Interviewer: The starting design is a 74-residue minibinder: MSEEEKRDLEAFNRIASIGEKVFSKFIEKSNSEAVKRYIVDNFYDIVDYLLDELKGYSDEEIEKKFKELASLLQ

Its target is a DNA-binding helix-turn-helix protein from Providencia: MNERKPNNLSLGKFIQKERLARQMTTTEIAQAISVSERVYSHYEEGSVSIYIEHLVALSSILKIDLQLFFDAYLNPEK

Co-folded model of the target and the binder:
């Protein structure tokens, strides 16, 4: 069992919420940022660090200012 | 430790050293505590992600890659 970093979990939950609000599947968003669905699922679970270029791609796909991702990373109950 | 593991560790340390130099300059100038925390928390995972790509690069090419990544975070 991998130990999760609390801030990556908060970021992953934020991303999941925004994906669901846009009615996108994990397959669709993983394909859109050019990762496997397995890698993407780990991002939402917070079990791995999200690579910088993937955060930028998610910002574009979800149309969310990159700063909001970093805010979710630092302040999970916002 | 196997020879392959030694080469990977040496490559990791070389790449990390270059990346730390680039990102510490970026952190000194950044106004975002959230961005700084993300970088500090995740730096070695970022290096690990890049290891296979960058282990064949020159020091100058590695530095350029990290400067490009830093620019995406501004």
């Amino acid at each position: 069992m991998n130990e999760r970093k609390p801030n990556n979990l908060s970021l992953g939950k934020f991303i999941q919420k925004e994906r669901l609000a846009r009615q996108m599947t994990t397959t669709e968003i993983a394909q859109a940022i050019s990762v496997s669905e397995r890698v993407y699922s780990h991002y939402e679970e917070g079990s791995v660090s999200i690579y910088i270029e993937h955060l930028v791609a998610l910002s574009s796909i979800l149309k969310i200012d990159l700063q909001l991702f970093f805010d979710a990373y630092l302040n999970p109950e916002k | 430790m196997s020879e392959e593991e030694k080469r990977d560790l040496e490559a990791f340390n070389r790449i990390a050293s270059i990346g730390e130099k680039v990102f510490s300059k970026f952190i000194e100038k950044s106004n975002s505590e959230a961005v700084k925390r993300y970088i500090v928390d995740n730096f070695y995972d970022i290096v690990d992600y890049l290891l296979d790509e960058l282990k064949g690069y020159s020091d100058e090419e590695i530095e350029k890659k990290f400067k490009e990544l830093a620019s995406l975070l501004q």

How does the design sit?

Designer: Every structure and outcome here is a computed view of the interface, and none is a measurement. The binder's second helix lays Ala34, Val35 and Tyr38 against a hydrophobic patch around target Phe70, then runs past the target loop spanning Ser49 to Tyr51. Its third helix covers target Ile52, Glu53 and Val56.

Interviewer: The first trial mutates the binder with Ala34Met/Asp41Glu. What happens?

Designer: Ala34 rests against target Phe70 and Leu74, and Asp41 hydrogen-bonds to target Tyr73. The modelled interface deteriorates sharply, leaving no reliable placement. Both side chains grow, so crowding is plausible, but neither can be singled out.

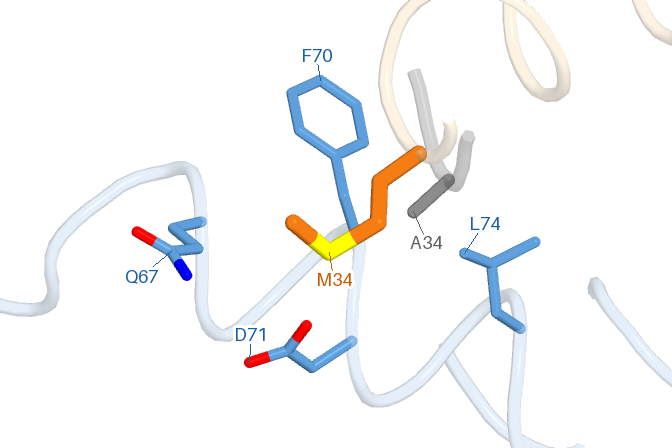
Ala34Met, with the old side chain gray, the new one orange, and target Gln67, Phe70, Asp71 and Leu74 blue. Only one of the repeated predictions is pictured each time, with dashes for its possible hydrogen bonds; some don't hold up in repeat predictions, and the text doesn't count them.

Interviewer: What about Ala34Ser, against that same patch?

Designer: The predicted effect is neutral, so the starting design remains the baseline. Serine keeps the packing and hydrogen-bonds to target Gln67 and Asp71, perhaps only repaying the cost of shedding water.

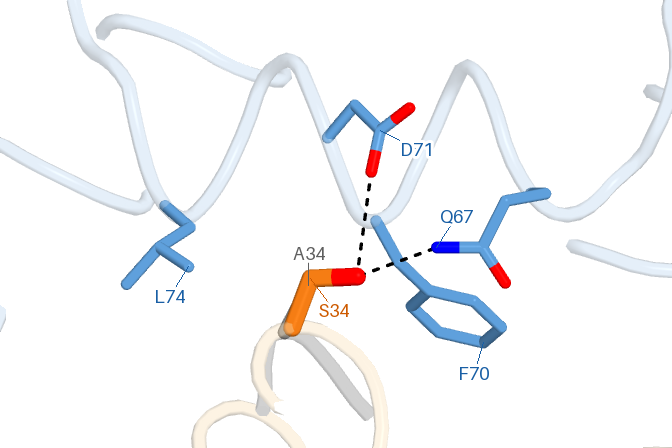
Ala34Ser beside target Gln67, Phe70, Asp71 and Leu74.

Interviewer: And Arg37Leu/Leu69His?

Designer: Arg37 lies against target Tyr73 and Leu74, and Leu69 against target Tyr51, Ile52 and Glu53. This is expected to be a much weaker binder, with no dependable docking arrangement. Burying polar histidine may be costly, though either mutation could be responsible.

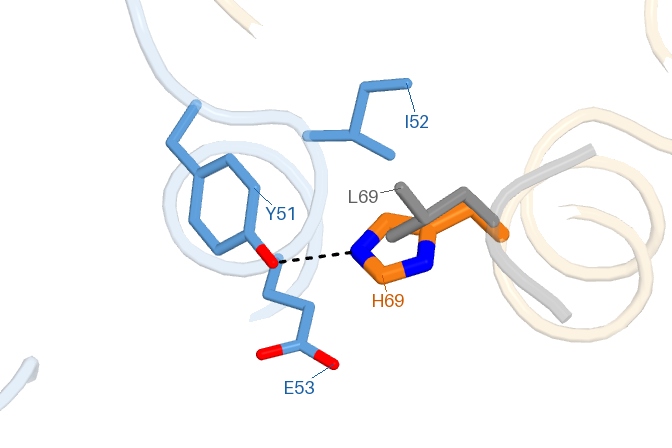
Leu69His beside target Tyr51, Ile52 and Glu53.

Interviewer: How does Val35Tyr fare?

Designer: Val35 touches target Phe70. The predicted effect is strongly negative. Tyrosine still reaches that ring, but binder Tyr38 loses target Ile52 and binder Asn42 loses target Asn8. Those losses also occur in neutral variants, so they explain little; the ring may simply be too bulky.

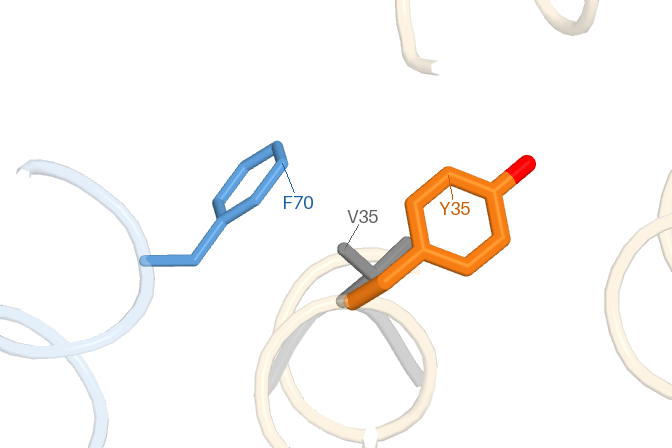
Val35Tyr beside target Phe70.

Interviewer: What does Ser32Arg/Asp45Val do?

Designer: Ser32 grazes target Gln67, while Asp45 forms a salt bridge with target Lys5 and a hydrogen bond with target Ser49. The modelled interface holds about level. Arginine bonds to Gln67, and valine keeps only the packing against Ser49. Either the changes offset each other or those polar contacts matter little.

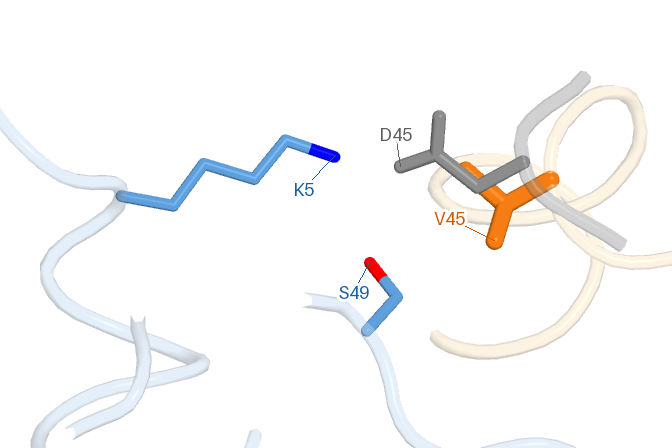
Asp45Val beside target Lys5 and Ser49.

Interviewer: And Ser32Gly/Lys65Ile?

Designer: Besides Ser32's light touch, this replaces Lys65, which forms a salt bridge with target Glu53. The modelled interface deteriorates greatly. Neither new residue holds a lasting target contact. Losing the charge pair probably hurts, and glycine may loosen the binder's loop.

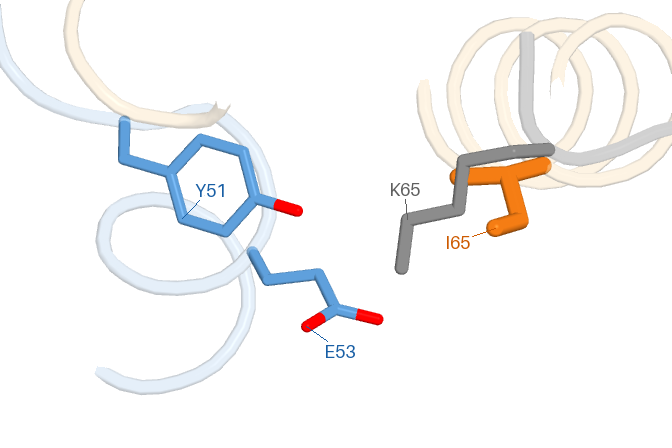
Lys65Ile with target Tyr51 and Glu53.

Interviewer: What about Arg37Asp/Tyr38Met?

Designer: Arg37 leans on target Tyr73 and Leu74. Tyr38 nestles among target Ile52, Leu55, Phe70 and Tyr73, and bonds to the backbone of target Ile50. A far weaker binder is expected, and no trustworthy pose emerges. Removing the ring is a plausible cause, although the charge reversal could contribute.

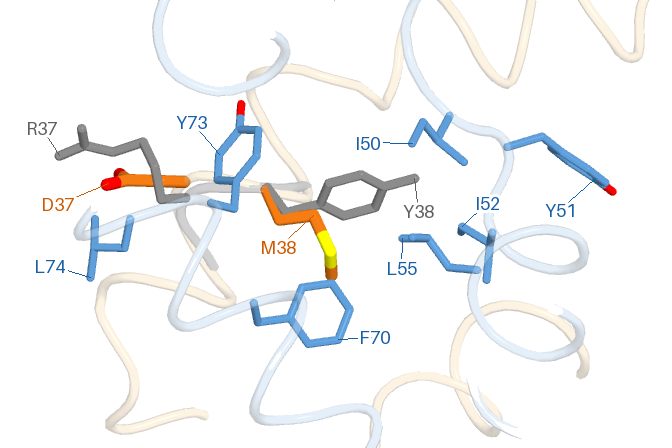
Arg37Asp/Tyr38Met laid onto the baseline's pose, with target Ile50, Phe70, Tyr73 and Leu74.

Interviewer: And Tyr38Ile alone, in that pocket?

Designer: The predicted effect is severely negative, and the binder's position becomes uncertain. Short, branched isoleucine probably cannot fill the space the ring occupies.

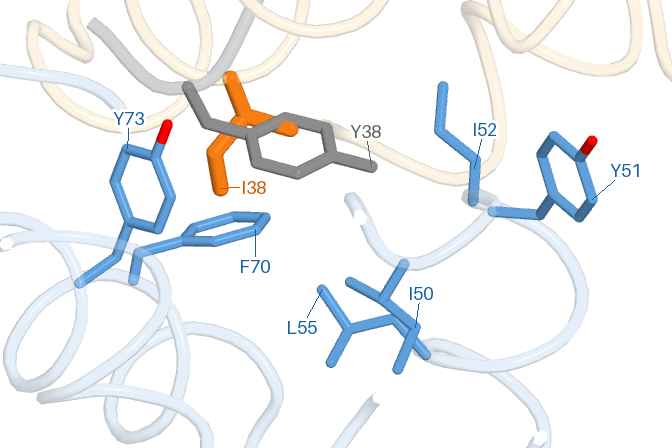
Tyr38Ile with target Ile50, Ile52, Leu55, Phe70 and Tyr73.

Interviewer: What does Tyr38Leu do among the same neighbours?

Designer: Again the modelled interface deteriorates badly, with no convincing placement. Leucine suits helices and is hydrophobic, which suggests that the pocket needs the reach or flat shape of a ring.

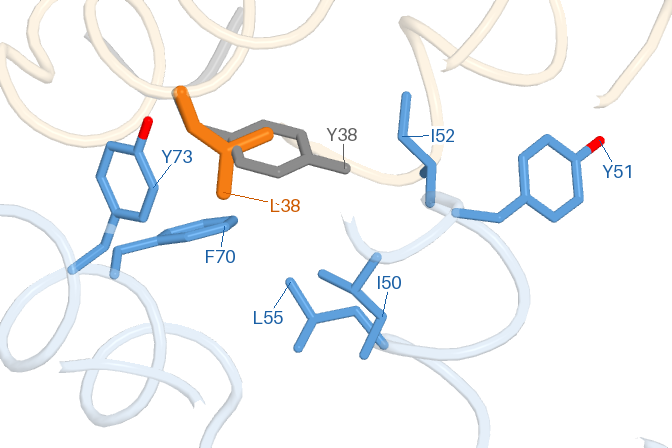
Tyr38Leu with target Ile50, Ile52, Leu55, Phe70 and Tyr73.

Interviewer: How about Lys65Asp?

Designer: Lys65 pairs with target Glu53. The variant is expected to be a weaker binder. Aspartate finds no steady partner, and the likely cost is the lost salt bridge, possibly with repulsion between the two acids.

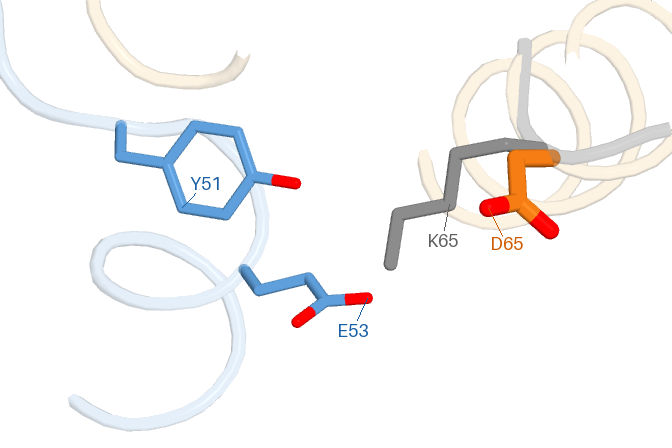
Lys65Asp with target Tyr51 and Glu53.

Interviewer: And Arg37Phe/Tyr38Phe?

Designer: Arg37 covers target Tyr73 and Leu74, while Tyr38 fills the pocket and bonds to the target backbone. The predicted effect is roughly nil. Phe37 keeps arginine's neighbours and adds target Asn7; Phe38 contacts target Ile50, Phe70 and Tyr73 without the bond. The ring apparently matters more than its hydroxyl, though Phe37 could be compensating.

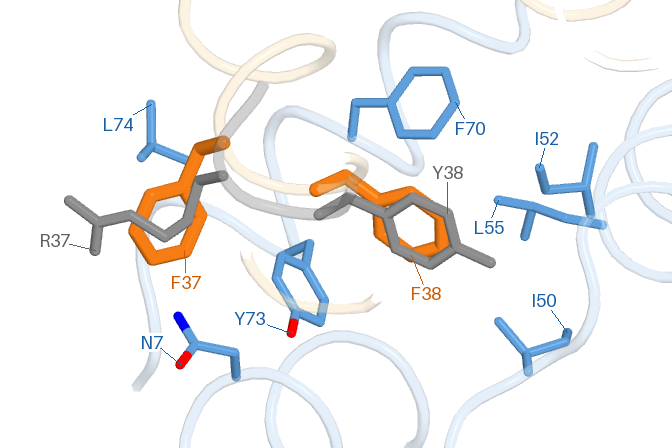
Arg37Phe/Tyr38Phe with target Asn7, Ile50, Phe70, Tyr73 and Leu74.

Interviewer: What happens with Ile46Asn?

Designer: Ile46 sits against target Tyr51 and Ile52. The modelled interface improves, making this the new baseline. Asparagine retains both contacts and adds a hydrogen bond to the backbone of Ile52. It probably satisfies a polar group that isoleucine could only cover.

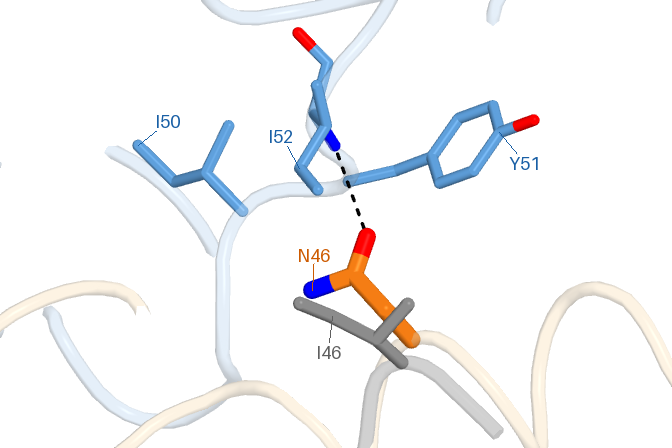
Ile46Asn beside target Ile50, Tyr51 and Ile52.

Interviewer: On that baseline, what about Glu33Phe/Asp41Glu?

Designer: Glu33 brushes target Leu74, and Asp41 both bonds to and rests against target Tyr73. The predicted effect is negative. Phenylalanine settles against Leu74 and glutamate keeps the bond, but binder positions 37 and 41 stop packing against Tyr73. The longer acid may fit poorly, though it never appears alone.

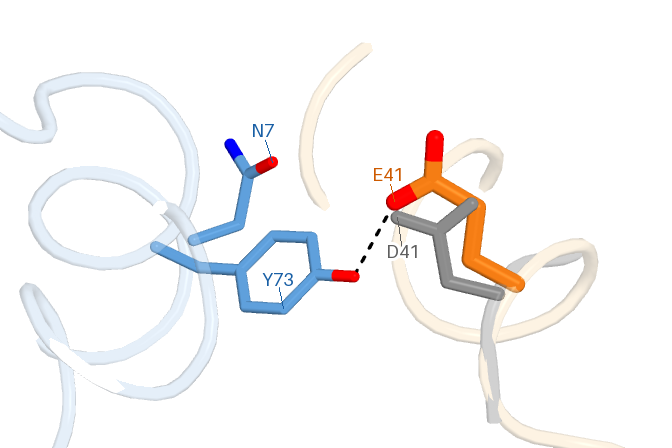
Asp41Glu with target Asn7 and Tyr73.

Interviewer: And Ala34Ser/Asn46Gln?

Designer: Ala34 touches target Phe70 and Leu74, and Asn46 holds the backbone of target Ile52. This is expected to be a stronger binder, and both mutations carry forward. Serine again bonds to target Gln67 and Asp71, while glutamine reaches the backbones of both target Ile50 and Ile52. Serine alone is neutral in the starting design, so glutamine's reach is the likelier explanation, although the two may cooperate.

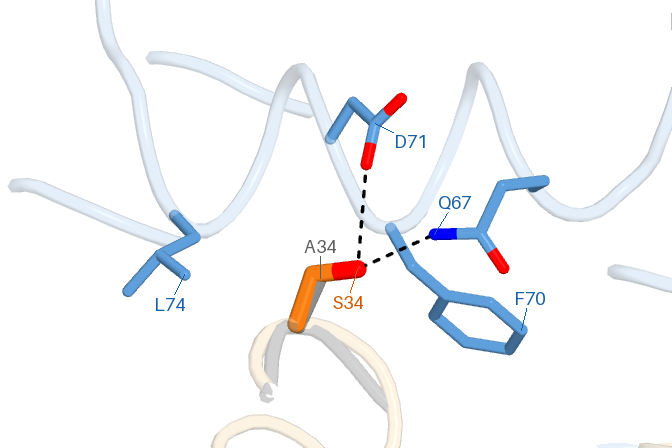
Ala34Ser with target Gln67, Phe70, Asp71 and Leu74.

Interviewer: How does Ser34Trp/Leu50Met compare?

Designer: Ser34 has those bonds to target Gln67 and Asp71, and Leu50 touches target Tyr51. The modelled interface deteriorates steeply. Methionine keeps its contact, but tryptophan drops the Asp71 bond, and binder Val35 comes off target Phe70. The large ring may wedge the helix away.

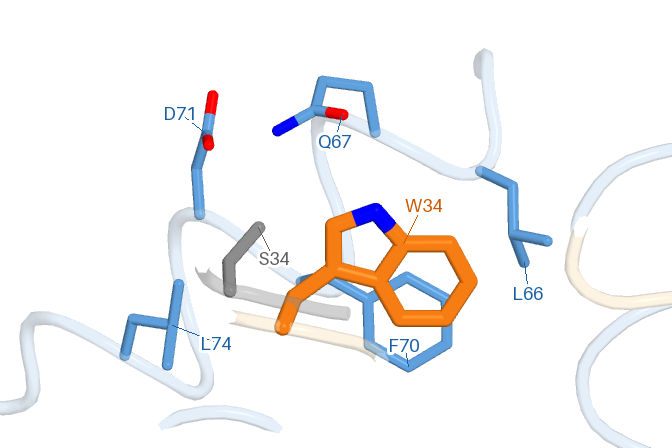
Ser34Trp with target Gln67, Phe70, Asp71 and Leu74.

Interviewer: What about Gln46Met/Leu50Tyr?

Designer: Gln46 bonds to the target backbone, and both residues contact target Tyr51. The predicted effect is large and negative. Methionine only skims target Tyr51 and Ile52, while tyrosine bonds to target Glu53. Methionine has a similar length to glutamine but no amide, so the missing backbone bonds are a likely cost, though the two mutations cannot be separated.

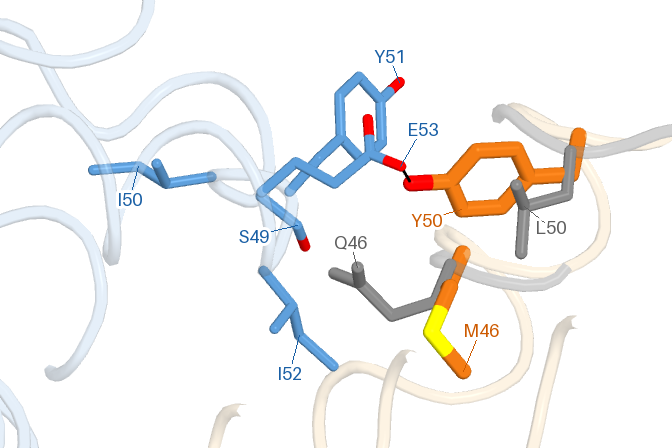
Gln46Met/Leu50Tyr with target Ile50, Tyr51, Ile52 and Glu53.

Interviewer: And Ser34Asn/Asn42Tyr?

Designer: Ser34 bonds to target Gln67 and Asp71, and Asn42 links target Ser49 and Tyr73. A much weaker binder is expected. Asn34 keeps target Asp71 and Leu74 but loses Gln67 and Phe70. Tyr42 trades its bonds for packing and a backbone bond to target Ile50. Either larger residue may upset a close polar fit.

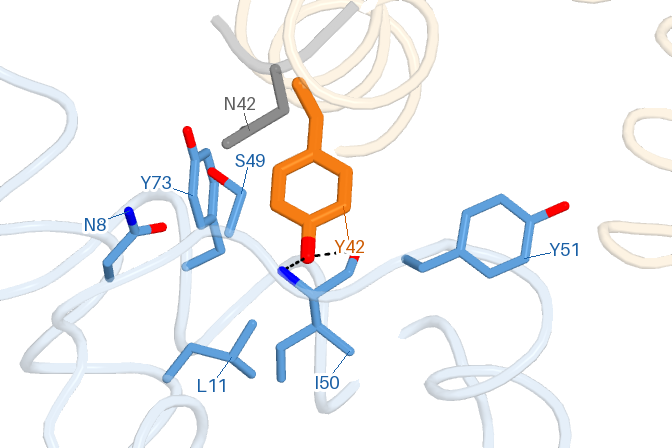
Asn42Tyr with target Ser49, Ile50 and Tyr73.

Interviewer: What does Val35Leu/Tyr38Phe do?

Designer: Val35 meets target Phe70; Tyr38 touches target Leu55, Phe70 and Tyr73 and bonds to the backbone of Ile50. Here the modelled interface improves, and both mutations join the baseline. Leucine stays on Phe70, phenylalanine contacts Ile50, Phe70 and Tyr73, and binder Asp41 gains packing against target Arg4. Leucine's preference for helices or a snugger hydrophobic fit may help, but the credit belongs to the pair.

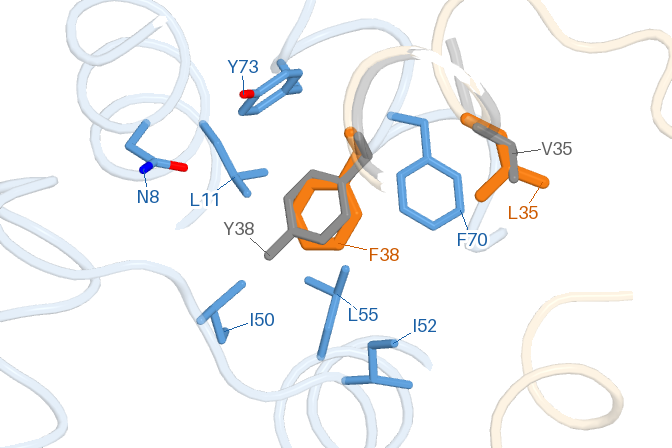
Val35Leu/Tyr38Phe with target Ile50, Leu55, Phe70 and Tyr73.

Interviewer: And Ser34Phe/Leu69Tyr?

Designer: Ser34 bonds to target Gln67 and Asp71, and Leu69 now rests on target Glu53. The predicted effect is heavily negative. Phe34 touches target Phe70, Tyr73 and Leu74 but forfeits serine's bonds, and binder Leu35 loses Phe70. Tyr69 bonds to target Tyr51 and Glu53, while the binder's own Glu53 comes close to the target's. Added bulk may shift the binder and bring those like charges together.

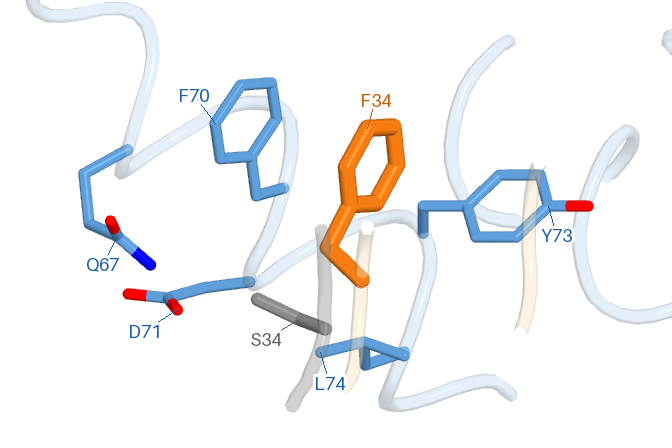
Ser34Phe with target Gln67, Phe70, Asp71, Tyr73 and Leu74.

Interviewer: Which design comes out best overall?

Designer: The one carrying Ala34Ser/Val35Leu/Tyr38Phe/Ile46Gln. Its interface is confidently predicted, and it is expected to be a far stronger binder than the start: MSEEEKRDLEAFNRIASIGEKVFSKFIEKSNSESLKRFIVDNFYDQVDYLLDELKGYSDEEIEKKFKELASLLQ

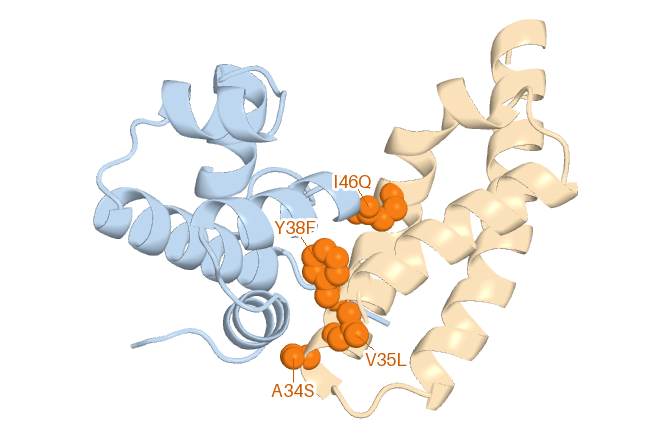
The final complex, with the target pale blue, the binder pale orange and the mutated side chains as orange spheres.

Interviewer: So what does this target want from a binder?

Designer: The predictions favor an aromatic ring at binder position 38, against target Phe70 and Tyr73, supported by a modest aliphatic residue at 35 and a small residue at 34. At 46 they favor an amide that bonds to the target backbone, and at 65 a positive charge facing target Glu53. The best design also keeps Asp41, Asn42, Leu50 and Leu69, although the evidence for those comes only from paired mutations.

They disfavor aliphatic replacements at 38, bulky rings at 34 or 35, and removing the charge pair at 65. A new hydrogen bond is not enough in itself: the clearest predicted gain from one comes at 46, where the existing packing survives.